# A minibinder against an Exiguobacterium DUF4178 protein

The surface that the binder covered ran along a helix of the target, with strands and a short acidic loop on one side and another loop at the helix's far end. The target was a DUF4178 domain-containing protein from an unclassified Exiguobacterium, and the sequence used may represent a single domain of it.

Target sequence: MLTYRPSAGPCLEPQPLLNATLKLIPRDGYVTEMTIRFFEDGTVSRTTAFRHAESRDPWTLPKTKHERFDSEEGMILYQRLLSLNTPTWKKYYRHYDQIMDGTEWNLTIENQQGGRCEYGGDMIFPPEWNETRTLFGLEPLPSNYEYILSD

The binder was a 70-residue miniprotein, with a loop joining helix 1 to helix 2, and at the outset it had no reliably modelled position on the target.

Starting binder sequence: QSPRRRAEERAERLLRLAESALAFLERSERGRVKMSESQRAQLRRWARILYRKAMAISGASRAEARRAAQ

Every structure and every effect on binding described here came from computation, with no experiment behind it. Each trial made one change to the template, meaning the best binder up to that point.

## The binder's loop and its flanking helices

The first trial made the change Lys34Ile in the loop, and the modelled interface improved. The binder now took up a definite position, in which Ile34 lay against the target's Pro87 and hydrogen-bonded through its backbone to the target's Asn85. A compact hydrocarbon probably suited the proline ring better than a flexible, charged lysine did. This design became the template.

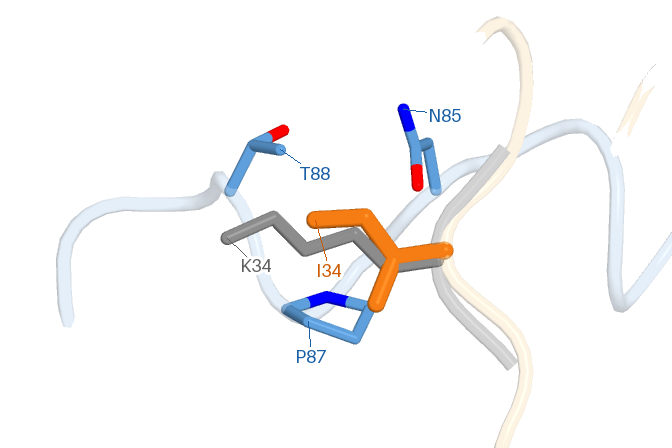
Lys34Ile beside the target's Asn85, Pro87 and Thr88, with the old side chain in gray, the new one in orange and target residues in blue. Here and below, any dashes link polar atoms that lie close in one sampled model; the discussion ignores those that don't recur across predictions.

Leu17Glu, in helix 1, was strongly disfavored by the calculation. The leucine had rested on the target's Glu72 and Ile76, and with glutamate in its place the binder could no longer be positioned with confidence. Lost nonpolar contact and repulsion from Glu72 were both plausible causes. The template kept its leucine.

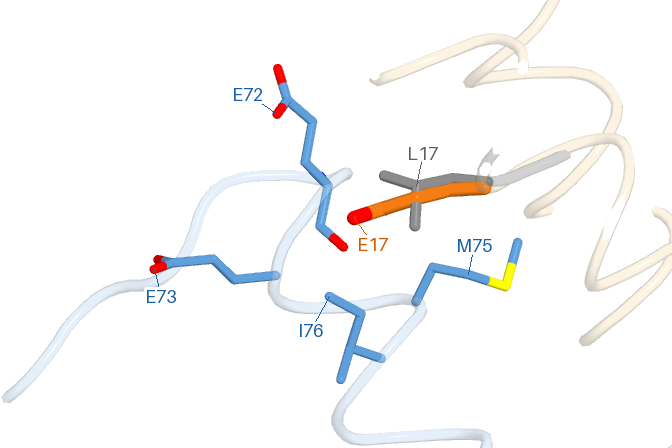
Leu17Glu, overlaid on the earlier design's pose, with the target's Glu72, Glu73, Met75 and Ile76.

With Gln42Tyr, in helix 2, the binder was much more likely to bind, by the model. The glutamine had touched the target's Leu17 and Tyr78. Tyrosine retained both, reached the target's Glu40 and hydrogen-bonded to the backbone of its Phe39, so the ring and its hydroxyl each seemed to find a use.

Elsewhere, the binder's Arg45 gained a salt bridge and a hydrogen bond with the target's Glu40, and the binder's Leu17 met the target's Met75, although binder residues Ala21, Gln39 and Trp46 gave up some packing. Tyr42 was carried forward.

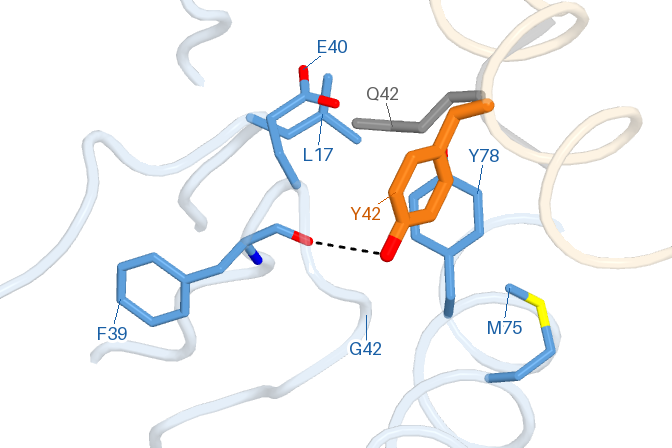
Gln42Tyr among the target's Leu17, Phe39, Glu40 and Tyr78.

## The helices facing the target's Glu72, Met75 and Gln79

Ala21Gly, in helix 1, was predicted to be very harmful. The alanine had only grazed the target's Gln79, and glycine made similarly faint contact with Gln79 and Met75. Farther off, the binder's Trp46 shifted among its partners and Arg45 lost its salt bridge to the target's Glu40. Since glycine tends to destabilize helices, the methyl group may have mattered more for the binder's own shape than for direct contact. Ala21 stayed.

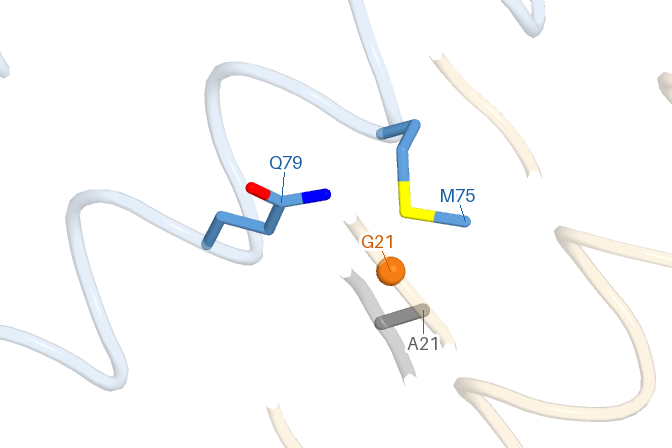
Ala21Gly opposite the target's Met75 and Gln79.

After Trp46Met, in helix 2, the modelled interface deteriorated. The broad indole ring had spanned the target's Asp41, Gly42, Ser71 and Met75, whereas methionine reached only Gly42 and Met75. A slender chain apparently could not cover the patch between the target's loop and helix, and the change was dropped.

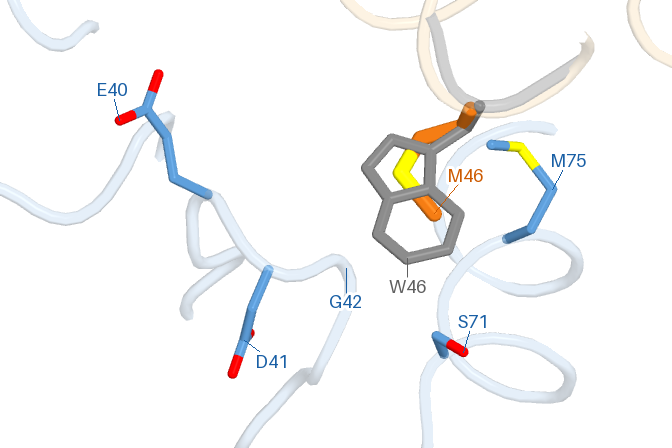
Trp46Met with the target's Asp41, Gly42, Ser71 and Met75.

Ala21Arg left the binder far less likely to bind, by the model. Arginine made more local contact than alanine had, lying on the target's Met75 and hydrogen-bonding to its Gln79. However, the binder's Leu17 lost Met75, and its Tyr42 lost both the target's Leu17 and the bond to Phe39, while binder residues Ser36 and Ser38 found the target's Glu13. The long side chain seemed to have pushed the binder into a different seating. It was not adopted.

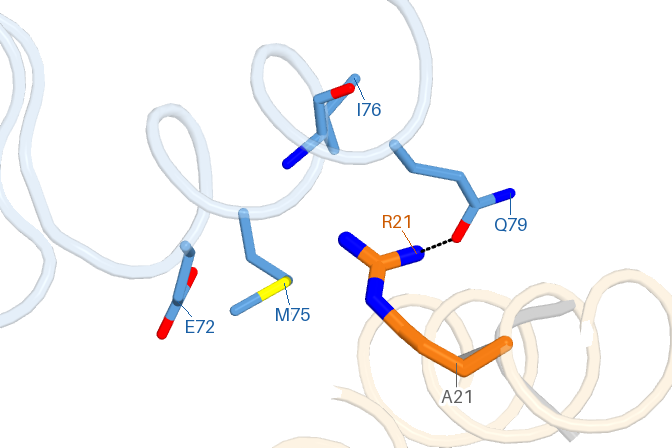
Ala21Arg near the target's Met75 and Gln79, with the old binder overlaid on the new pose.

The change Leu17Phe was predicted to do considerable harm. The binder's leucine had fitted against the target's Glu72, Met75 and Ile76, but phenylalanine missed Met75. Being hydrophobic was evidently not enough, and the rigid, flat ring probably had the wrong shape for this spot. The template was left as it was.

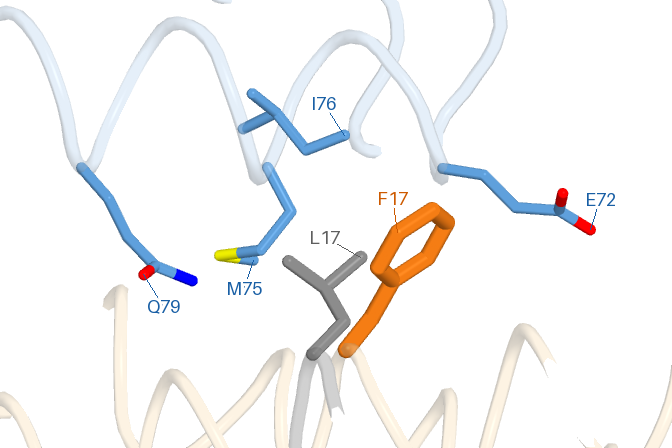
Leu17Phe against the target's Glu72, Met75 and Ile76.

Leu14Ile, about a turn earlier in helix 1, was disfavored by the calculation and was not kept. Both side chains leaned on the target's Glu72, so the contacts did not explain the difference. Isoleucine branches right next to the backbone, which may have been awkward at this point in the helix.

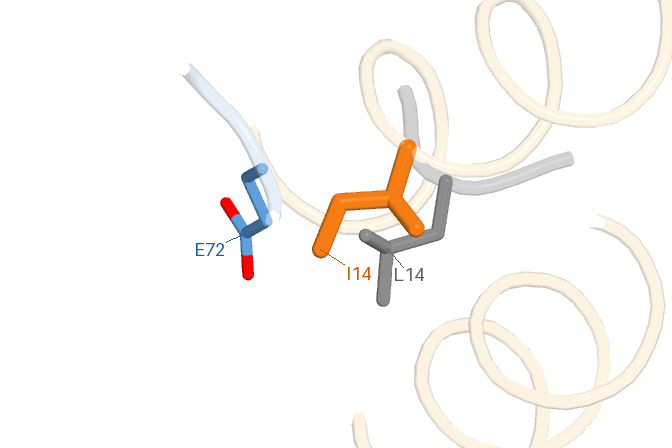
Leu14Ile next to the target's Glu72.

The next trial introduced Arg10Tyr in helix 1, and the modelled interface got worse. Arginine had formed a salt bridge with the target's Glu72. Tyrosine offered that residue a hydrogen bond and some packing, and the binder's Tyr42 also picked up the target's Met75, but these apparently did not make up for the lost pairing of charges. Arg10 remained.

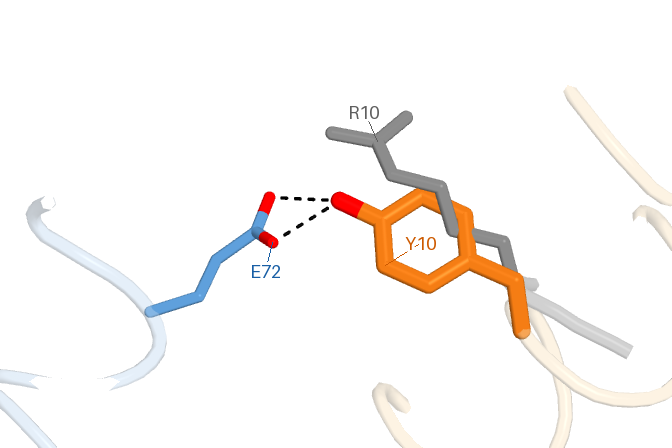
Arg10Tyr facing the target's Glu72.

## From the middle of the target's helix to Asn85 and Pro87

Ile34Trp, in the loop, was heavily disfavored by the calculation. Tryptophan still touched the target's Pro87, but the backbone hydrogen bond that Ile34 had made to its Asn85 disappeared, as did the bond from the binder's Arg45 to the backbone of the target's Glu40. The bulky ring may have held the loop away from the surface. The template retained isoleucine.

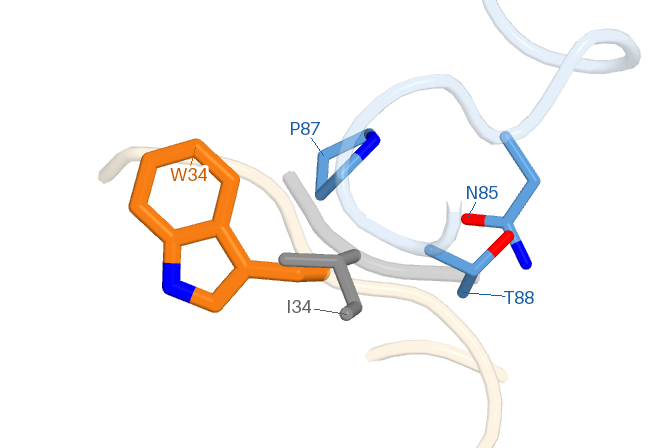
Ile34Trp by the target's Asn85, Pro87 and Thr88.

Ala21Glu was predicted to be harmful. Where alanine had just brushed the target's Gln79, glutamate settled on its Met75. As with arginine, the binder's Leu17 lost Met75, its Tyr42 lost the target's Leu17 and Phe39, and its Ser36 and Ser38 bonded to the target's Glu13. That opposite charges caused such similar rearrangements pointed to size as the problem. Alanine was again kept.

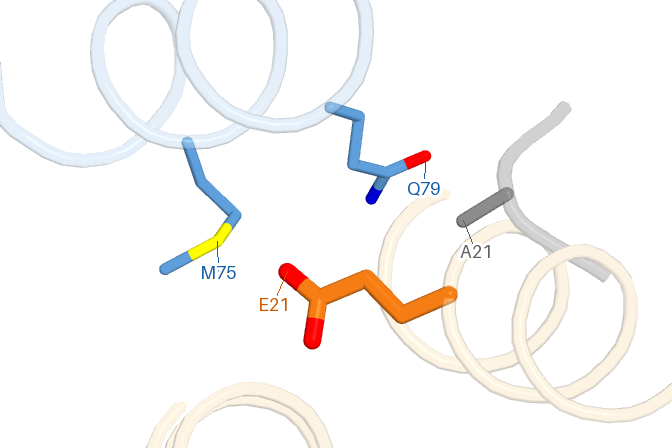
Ala21Glu across from the target's Met75 and Gln79.

Phe24Leu, in helix 1, made the binder more likely to bind, by the model. Phenylalanine had covered the target's Gln79, Leu82 and Ser83, and leucine let go of Ser83. In exchange, the binder's Ala21 gained a backbone hydrogen bond with the target's Gln79, its Val33 met the target's Asn85, and its Gln39 returned to the target's Leu82. The smaller side chain perhaps allowed its neighbors to sit closer. This design took over as the template.

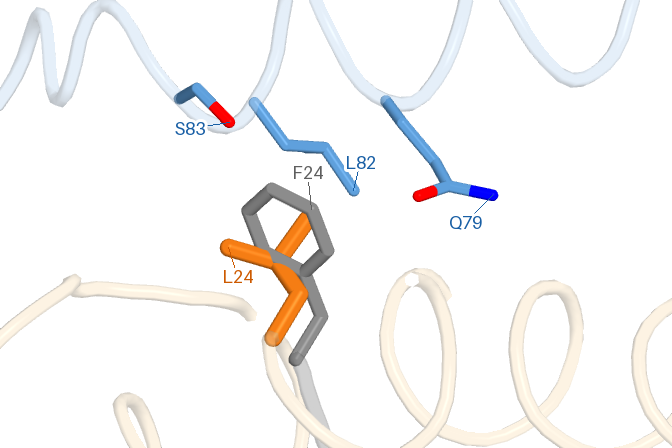
Phe24Leu with the target's Gln79, Leu82 and Ser83.

Val33Leu, in the loop, was predicted to be harmless but no help. Leucine lay against the target's Asn85 as valine had, while the binder's Leu24 slipped off the target's Leu82. The extra carbon seemed to have little to offer, and Val33 stayed.

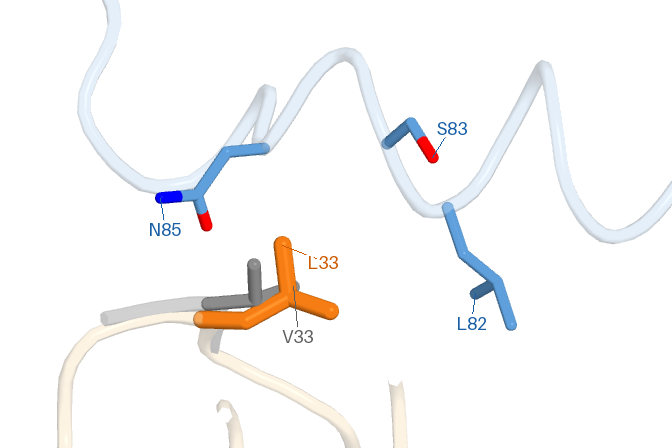
Val33Leu near the target's Leu82, Ser83 and Asn85.

## Along the target's helix and its margins

With Leu17Ile, the modelled interface held about steady. Isoleucine reproduced the leucine's packing against the target's Glu72, Met75 and Ile76, along with the backbone hydrogen bond to Gln79 seen in this template. The binder's Arg13 added a salt bridge to the target's Glu73, without evident benefit. The template kept leucine, but alongside glutamate and phenylalanine, this result suggested a site for an aliphatic side chain of about this size.

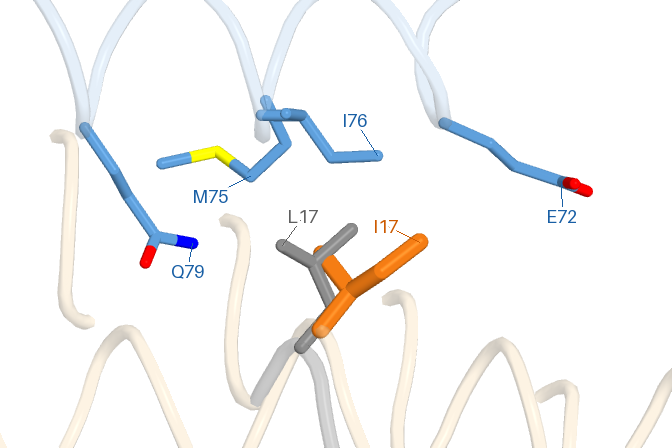
Leu17Ile among the target's Glu72, Met75, Ile76 and Gln79.

Gln39Trp, in helix 2, made the modelled interface deteriorate sharply. Glutamine had touched just the target's Leu82. Tryptophan added the target's Glu13, Pro14 and Tyr78 and a hydrogen bond to the backbone of its Leu12, while the binder's Val33 lost the target's Asn85. Making room for the ring may have displaced the binder, a reminder that more contact need not mean a better fit. The change was discarded.

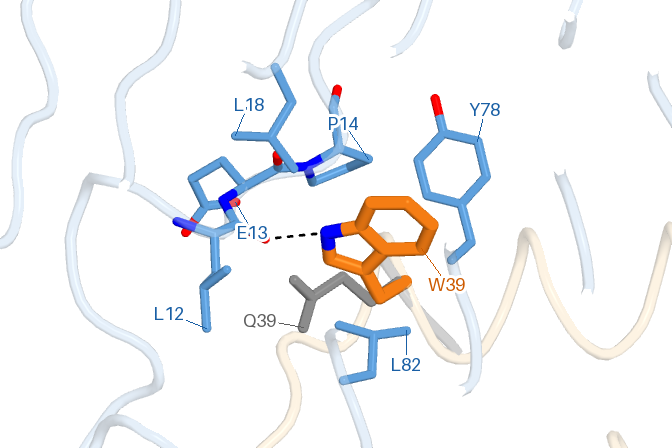
Gln39Trp with the target's Leu12, Glu13, Pro14, Tyr78 and Leu82, the old binder being overlaid on the new pose.

Leu14His was neither favored nor disfavored by the calculation. Histidine preserved leucine's packing on the target's Glu72 and added a hydrogen bond to it. Meanwhile, the binder's Arg10 lost its salt bridge to that glutamate, and its Leu50 lost the target's Met75. Gains and losses appeared to cancel, so the template was unchanged.

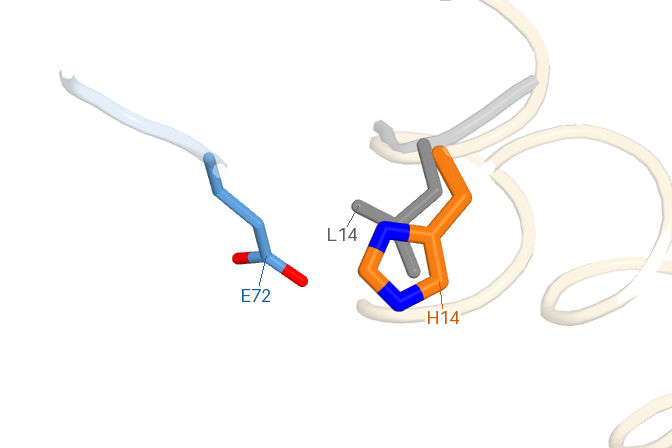
Leu14His alongside the target's Glu72.

Ile34Val left the binder about as likely to bind, by the model. In this template, Ile34 touched the target's Thr88 as well as Pro87. Valine gave up Thr88 but held on to Pro87 and the backbone bond to the target's Asn85, which suggested that those were the contacts that counted. Ile34 remained in place.

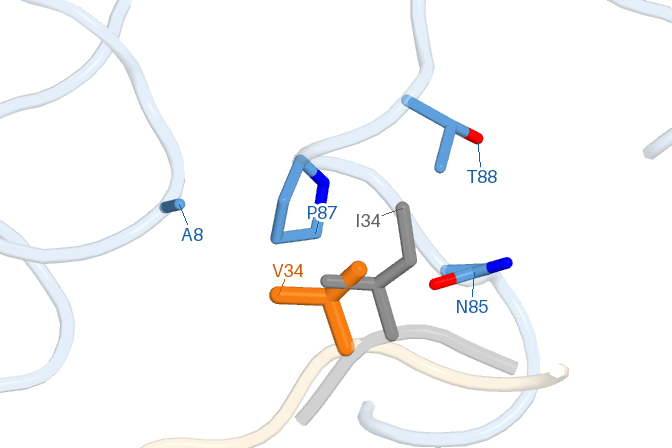
Ile34Val at the target's Asn85, Pro87 and Thr88.

For Ser20His, in helix 1, the predicted effect was neutral. Histidine hydrogen-bonded to the target's Gln79, as serine had, and also leaned against it, but the binder's Leu24 lost the target's Leu82. Either polar side chain seemed able to serve the glutamine, and serine was retained.

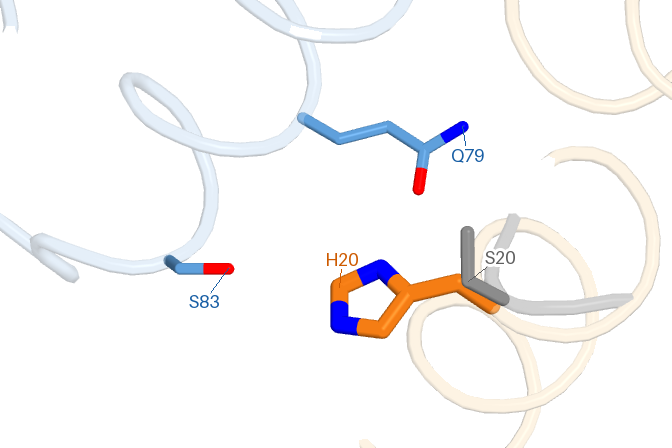
Ser20His close to the target's Gln79 and Ser83.

Leu14Lys made little difference to the modelled interface. Lysine packed against the target's Glu72 like leucine and also formed a salt bridge with it, yet the binder's Arg10 lost its own bridge there. The binder's Leu43 gained the target's Leu82, while its Leu50 lost the target's Met75. The new charge probably just replaced one partner of Glu72 with another, and it was not carried forward.

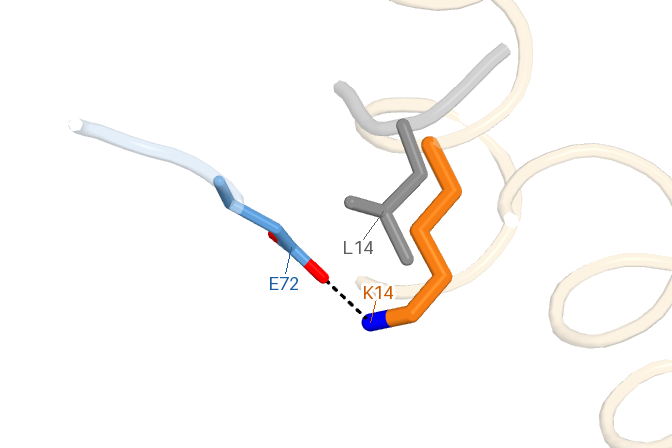
Leu14Lys opposite the target's Glu72.

## The interface as a whole

The best design combined Lys34Ile, Gln42Tyr and Phe24Leu. By the model, it was far more likely to bind than the starting design, and its interface was predicted with confidence.

Final binder sequence: QSPRRRAEERAERLLRLAESALALLERSERGRVIMSESQRAYLRRWARILYRKAMAISGASRAEARRAAQ

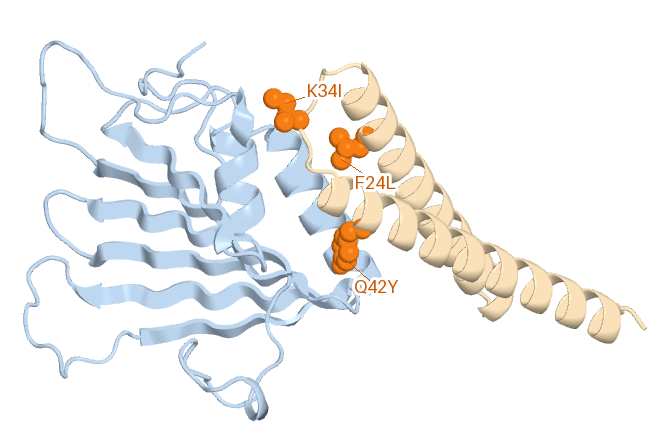
The final complex, with the target in pale blue, the binder in pale orange and the side chains that differ from the start as orange spheres.

On binder helix 2, the predictions favored large aromatic residues in particular places: Tyr42, packed by the target's Leu17 and Tyr78 and bonded to its Phe39 backbone, and Trp46, spread from the target's Asp41 to its Met75. The binder's Arg45 complemented the target's Glu40, though it was never varied.

On helix 1, they favored leucine or isoleucine at 17, alanine at 21 and leucine over phenylalanine at 24. The target's Glu72 paired with the binder's Arg10 and Arg13, and the positive charge at 10 appeared worth keeping. Position 14 accepted leucine, histidine or lysine, and position 20 serine or histidine. In the loop, the preference was for isoleucine or valine at 34, which met the target's Pro87 while keeping the backbone bonded to Asn85.

The calculations argued against glutamate or phenylalanine at binder position 17, glycine or long side chains at 21, tryptophan at 34 or 39, isoleucine at 14, tyrosine at 10 and methionine at 46. Overall, they favored side chains sized to let both helices and the loop rest on the target together.